# A nanobody against the loops of CPXM1

The surface our binder covered was made of loops, with aromatic side chains lying among acidic and basic ones. It belonged to human probable carboxypeptidase X1, or CPXM1, and the binder was a nanobody of 119 residues.

The target sequence: TGCPPLGLESLRVSDSRLEASSSQSFGLGPHRGRLNIQSGLEDGDLYDGAWCAEEQDADPWFQVDAGHPTRFSGVITQGRNSVWRYDWVTSYKVQFSNDSRTWWGSRNHSSGMDAVFPANSDPETPVLNLLPEPQVARFIRLLPQTWLQGGAPCLRAEILAC

The starting nanobody: EVQLLESGGGEVQPGGSLRLSCAASGFLFSHQVISWYRQAPGKQREWVSKIMVGGRTKYAESVKGRFTISRDNAKNTLYLQMSSLRAEDTAVYYCARHDYPRGYDYDYWGQGTLVTVKP

Folding the sequences together gives this model.
């Protein structure tokens, strides 16, 4: 049936395999971009429940290194879990690479252009997007295209892979 | 152009009440934490109260049970209802928006409104 999770949520994918174009702070870094991760509830907690790119980042991306050639089939996203601020990505593109240098996109076959996936509209509800065609690669990037107006690109994610 | 404008300050006798307002514009008011701070003459600014994005309220120990924070998202206005006022509550009261990376810094402050509780 469906492909299982790669392991962002379960921590099978270690923090060292997660990277991003930018982060607003360490407590909003790529290591926080894991599906269902939760922020702390107390004022002294420095970790929030999402990865958030800097507002001025013109080309935000969140990257997962699977460590080996992997058949990617889908992506699940959530918005930012926080008691401090609501933020979420509303659409994204997906790219793949074998070497983290040369990238290709998931394509929309009917238009011939990169597919744009609808993402989130609230902080918590997960949204699943199956790729139009599964892709074999080592690296996968999520590239936010739009996000909450007046906010920032923030997400949590899980990757489906076989 | 974020703007925060406090109002409602004045003179009051000990035991009295005042309601402060903070009118906000230029940002997603309901999506961020807004706090009240105060600064007495010759003292450092101190935190008074805040309301979290989900609506949970928090208060400094010195004002618990006497002050109530609330907000009206339709009017983009934050309120502080102050009761049982004491001389030590005399201060300029500020509203402040939390810095959006994480809520320990503030990037915008109002000009303040003076509350004087007569000795």
């Amino acid at each position: 049936t469906g492909c299982p999770p790669l392991g962002l949520e379960s921590l099978r994918v270690s923090d060292s395999r997660l990277e991003a174009s930018s982060s607003q702070s360490f407590g909003l870094g790529p290591h926080r971009g894991r599906l269902n991760i939760q922020s702390g509830l107390e004022d002294g907690d420095l970790y929030d429940g999402a990865w958030c790119a800097e507002e001025q980042d013109a080309d935000p991306w969140f990257q997962v290194d699977a460590g080996h050639p992997t058949r990617f089939s889908g992506v699940i996203t959530q918005g930012r879990n926080s008691v401090w601020r609501y933020d979420w990505v509303t659409s994204y593109k997906v790219q793949f690479s074998n070497d983290s240098r040369t990238w290709w996109g998931s394509r929309n076959h009917s238009s011939g252009m990169d597919a744009v996936f609808p993402a989130n509209s609230d902080p918590e509800t997960p949204v699943l997007n199956l790729l139009p065609e599964p892709q074999v690669a080592r690296f996968i990037r999520l590239l936010p295209q739009t996000w909450l107006q007046g906010g920032a690109p923030c997400l949590r994610a899980e990757i489906l892979a076989c | 152009e974020v703007q925060l404008l406090e109002s409602g300050g004045g003179e009051v006798q000990p035991g009295g009440s005042l309601r402060l307002s903070c009118a906000a514009s230029g940002f997603l008011f309901s999506h961020q934490v807004i706090s009240w701070y105060r600064q007495a003459p010759g003292k450092q600014r101190e935190w008074v109260s805040k309301i979290m994005v989900g609506g949970r309220t928090k208060y400094a120990e010195s004002v618990k049970g006497r002050f109530t924070i609330s907000r009206d998202n339709a009017k983009n206005t934050l309120y502080l209802q102050m009761s049982s006022l004491r001389a030590e509550d005399t201060a300029v009261y500020y509203c402040a928006r939390h810095d959006y990376p994480r809520g320990y810094d503030y990037d915008y402050w109002g000009q303040g409104t003076l509350v004087t509780v007569k000795p």

All structures and binding effects here were computed, and none was measured. Residues were numbered sequentially along each chain, without an antibody scheme. Each mutant was made from the best design so far, the parent, and compared with it. Edits always refer to the nanobody.

## CDR1 and CDR3 at the target's loops

We began with V33F, and the predicted interaction with the target suffered. In the parent, V33 of CDR1 rested against target W84. With phenylalanine there, the nanobody could not be placed reliably. The larger ring may have crowded the tryptophan, though there were no dependable contacts to check.

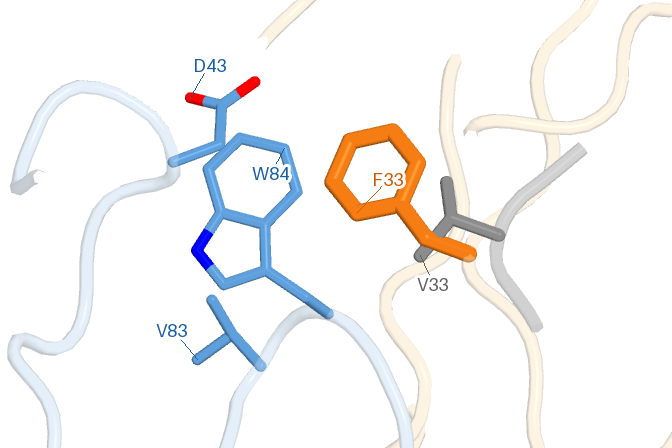
V33F near target D43, V83 and W84, with the old side chain gray, the new one orange and target residues blue. Here and below, any dashes link polar atoms that lie close in one sampled model; some don't hold up in repeat predictions, and the text doesn't count them.

For Y100R+R102S, in CDR3, the direction of predicted binding was downward. Binder Y100 had lain against target Q24, E55 and R85, whereas arginine reached only Q24. Binder R102 had formed a salt bridge with target D48 and a hydrogen bond to the backbone of D45. Serine instead bonded to the backbone of target D43 and touched W84. Losing either the broad ring or the charge pair could have been costly.

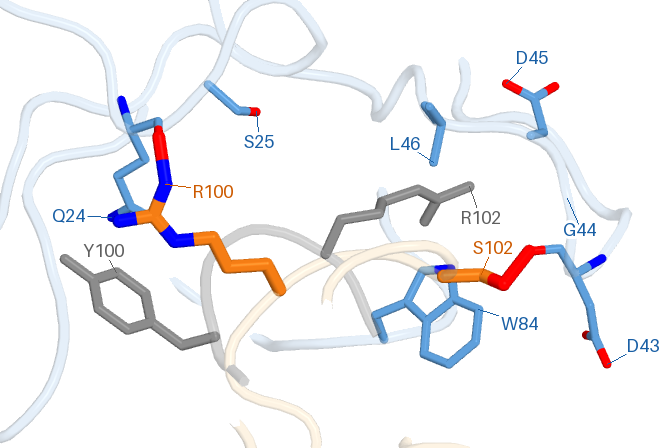
Y100R+R102S, with target residues including Q24, D43, D45 and W84.

The modelled effect of V33E+P101H on binding was detrimental. The parent had valine against target W84 and a hydrogen bond from the backbone of its P101 to target R80. The mutant gave no trustworthy arrangement. A charge in a nonpolar contact was one plausible cause, and the loss of proline's stiffness in CDR3 was another.

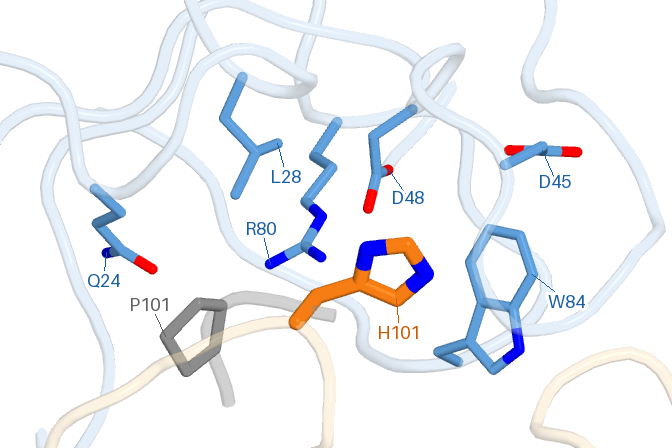
P101H, with target residues including D45, D48, R80 and W84.

Next we examined L28T+V33A, and predicted binding was slightly enhanced. Binder L28 had leaned on target L148 and G150, while threonine only grazed Q149. Binder A33 kept the contact with target W84 and added a hydrogen bond between their backbones. Perhaps the smaller side chain let the main chains approach, although valine had made that same bond in Y100R+R102S. Neither edit could be credited alone, and both went into the new parent.

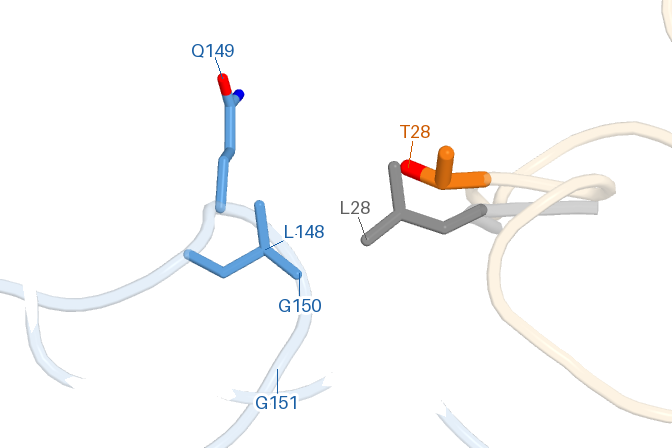
L28T beside target L148, Q149, G150 and G151.

## Around target W84 and Y86

With H31G+A33V, the computed interaction suffered badly. The parent's H31 had joined backbones with target Y86 through a hydrogen bond and nestled against Y86 and L148, while its A33 held target W84. No reliable complex emerged for the mutant. Glycine removed a ring and probably loosened CDR1, and valine restored bulk beside the tryptophan, so either might have contributed.

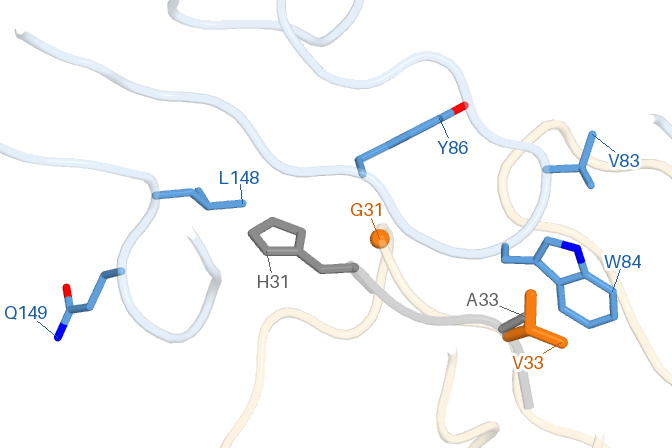
H31G+A33V, with target residues including W84, Y86 and L148.

For A33V+H98Y, predicted binding went sharply downward. Both positions had faced target W84, the alanine closely and the histidine of CDR3 only lightly. The mutant's placement was too uncertain to read. Enlarging two side chains around the same tryptophan may have left it too little room.

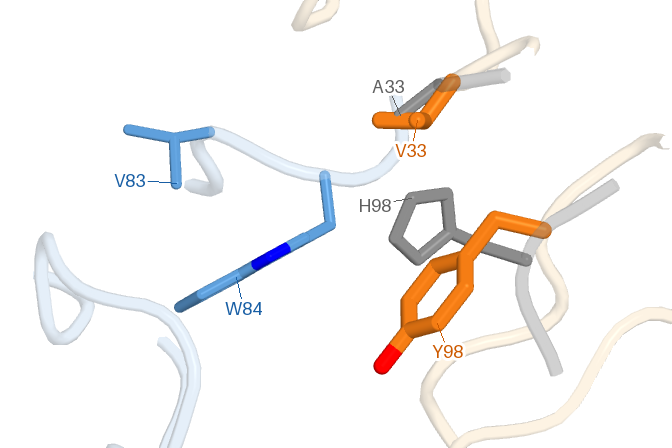
A33V+H98Y beside target V83 and W84.

The effect of A33Y on predicted binding was strongly detrimental. Alanine's packing and backbone bond with target W84 gave way to a complex with no dependable geometry. This edit came alone, so the loss belonged to position 33. Together with V33F, it suggested that the space suited an aromatic ring poorly.

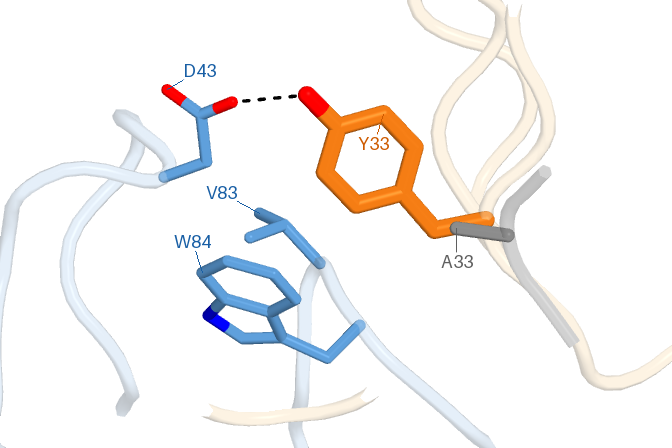
A33Y near target D43, V83 and W84.

## CDR2 and its neighbours at target D43 and V83

Then we examined K50R, and modelled binding was greatly enhanced. Lysine had already made a salt bridge with target D43. Arginine kept it and also lay against target W84, and binder H98 settled back onto that ring. Arginine's flat, charged end can pair with a carboxylate while resting on an aromatic face, which may have suited this spot. K50R was carried forward.

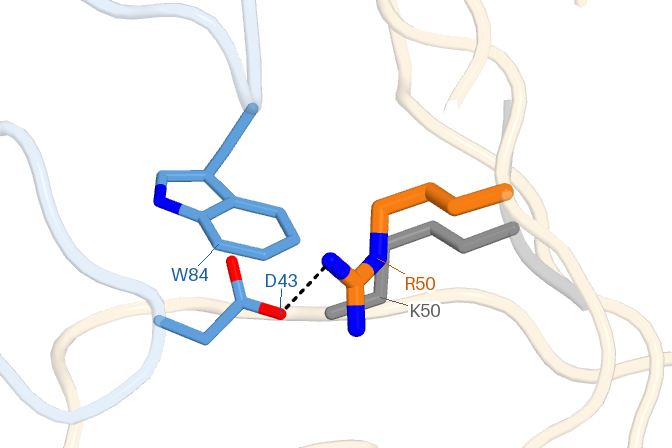
K50R with target D43 and W84.

In the R50K+P101S mutant, the predicted interaction suffered. By now the parent's P101 sat among target L28, L46, Y47 and D48, with a backbone hydrogen bond to S25. Serine touched only target Q24, and binder D99 lost its salt bridge with target R85. Reversing K50R presumably cost something too. Yet lysine here reached both target D43 and W84, so those contacts alone did not explain arginine's advantage.

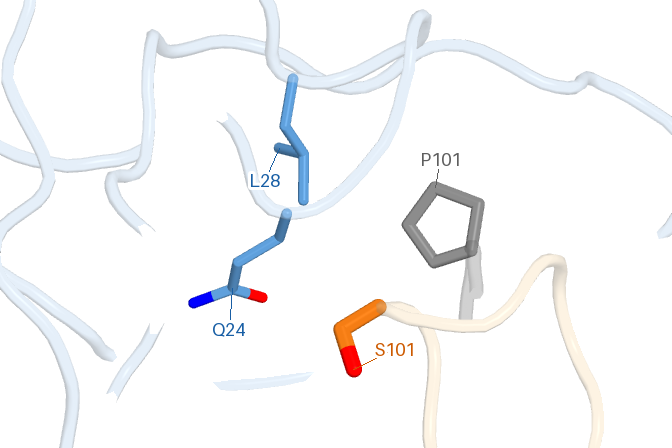
P101S near target Q24 and L28, with the old binder laid onto the new pose.

For H31D+M52L, the direction of computed binding was downward. Aspartate preserved histidine's backbone bond and packing with target Y86 but lost target L148. Leucine touched target V83, as methionine had, while neighbouring binder V53 lost its hold on target R85 and its hydrogen bond to Y86. A short, charged side chain may have been a poor partner for the target's leucine, but the two edits were not separated.

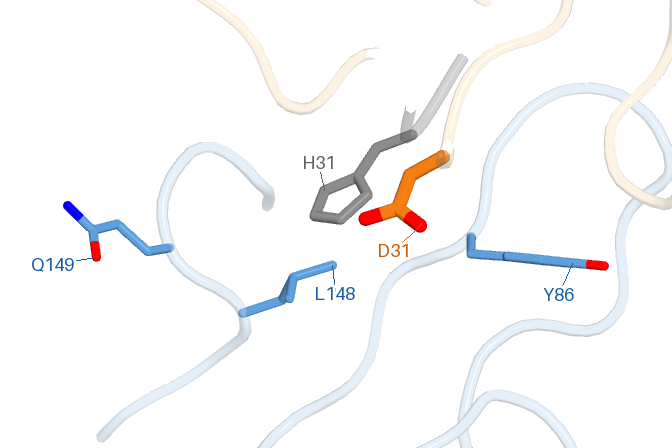
H31D beside target Y86, L148 and Q149.

The expected effect of M52W on binding was detrimental. Tryptophan reached target W84 as well as V83, where methionine had touched only V83. However, binder V53 lost its hydrogen bond to target Y86, and binder D99 traded its salt bridge with target R85 for one with R80, coming near the like charge of D48. Accommodating the large ring may have cost more than its extra contact offered.

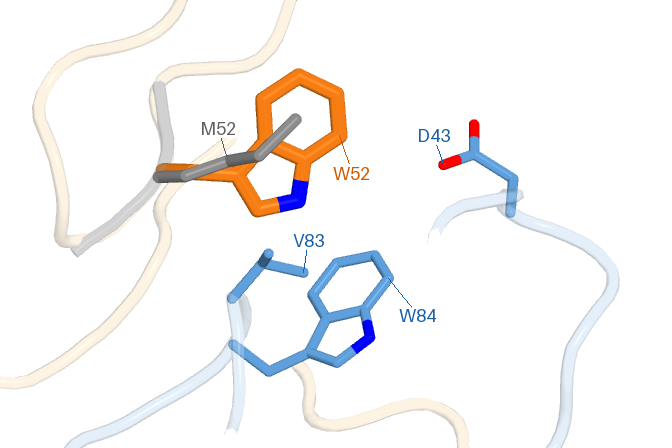
M52W near target D43, V83 and W84.

We next examined Q32H+M52Y, and predicted binding was enhanced. In CDR1, glutamine had only brushed target W84 and R85, whereas histidine rested on R85. Tyrosine kept methionine's contact with target V83 and added W84, as tryptophan had, but also hydrogen-bonded to target D43. A smaller ring with a polar tip may have fitted this mixed surface better, though the gain could equally have come from histidine. Both edits entered the parent.

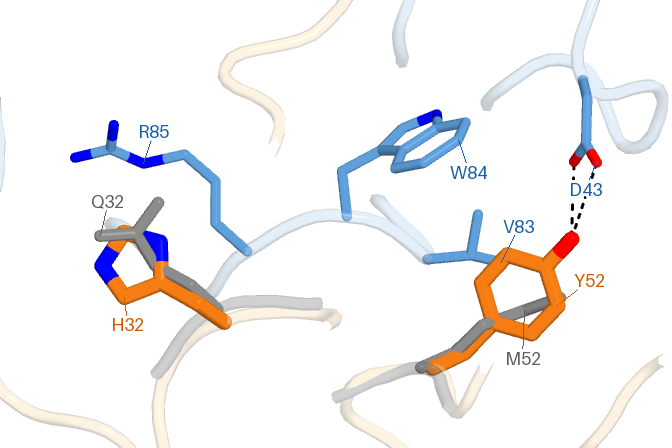
Q32H+M52Y with target D43, V83, W84 and R85.

With R56L, the modelled interaction was essentially unaffected. Arginine had just skimmed target L41 and V83, and leucine found no steady partner, as might be expected at the rim of an interface. Binder Y52 lost its bond to target D43, and binder H98 its packing on W84, while binder D99 and Y104 gained contact with target R85 and Q24, respectively. These changes may have balanced out. The parent kept R56.

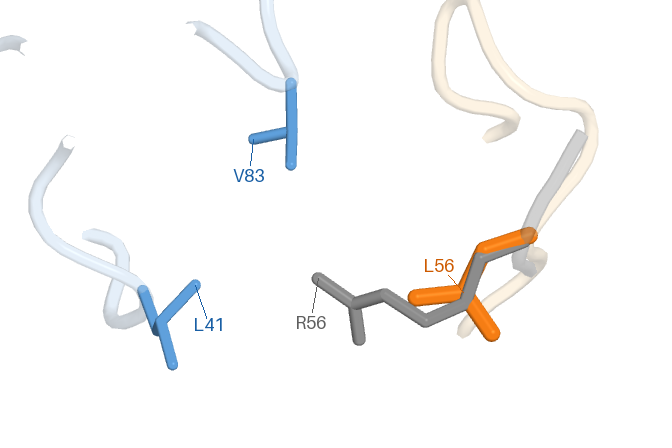
R56L beside target L41 and V83.

For A33W+R50L, predicted binding went steeply downward. Leucine could not replace arginine's salt bridge, scarcely reached target D43 and no longer lay against W84. Tryptophan retained alanine's contacts with target W84 and added D43, but the nanobody shifted. Binder H31 left target L148, and binder V53 lost its hydrogen bond to target Y86. Lost charge pairing and added bulk were both plausible causes.

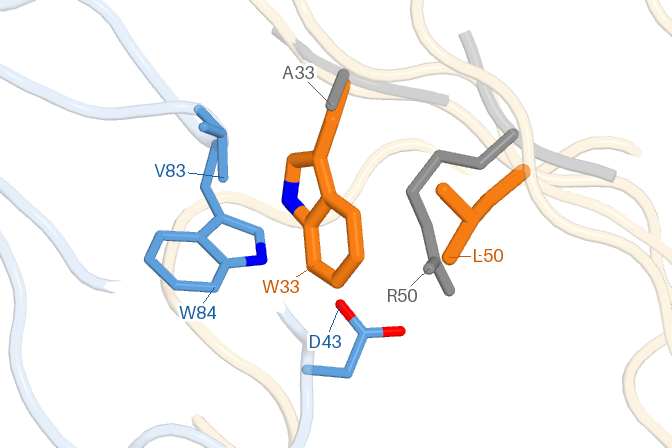
A33W+R50L near target D43, V83 and W84.

## The whole interface

The best design of the series carried L28T+Q32H+V33A+K50R+M52Y. It was predicted to bind far better than the start, with a confidently modelled interface.

Its sequence: EVQLLESGGGEVQPGGSLRLSCAASGFTFSHHAISWYRQAPGKQREWVSRIYVGGRTKYAESVKGRFTISRDNAKNTLYLQMSSLRAEDTAVYYCARHDYPRGYDYDYWGQGTLVTVKP

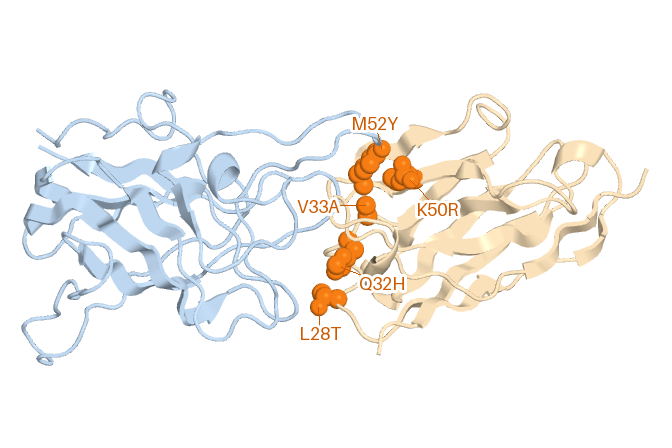
The whole final complex, with the target pale blue, the binder pale orange and side chains that differ from the start as orange spheres.

So what did this target want? The predictions favored a close fit along target V83 to Y86, held by backbone hydrogen bonds from binder H31, A33 and V53. They favored a small side chain at binder position 33 and, most clearly, arginine at 50, beside target D43 and W84, with binder K58 also pairing with D43. Histidine at binder position 32 and tyrosine at 52 were favored as a pair.

The predictions also supported keeping binder H31 against target Y86 and L148, and retaining the ring, proline and positive charge of Y100, P101 and R102 in CDR3, although these were only ever changed alongside another edit. They argued against aromatic bulk at binder position 33, tryptophan at 52, and giving up the arginine at 50.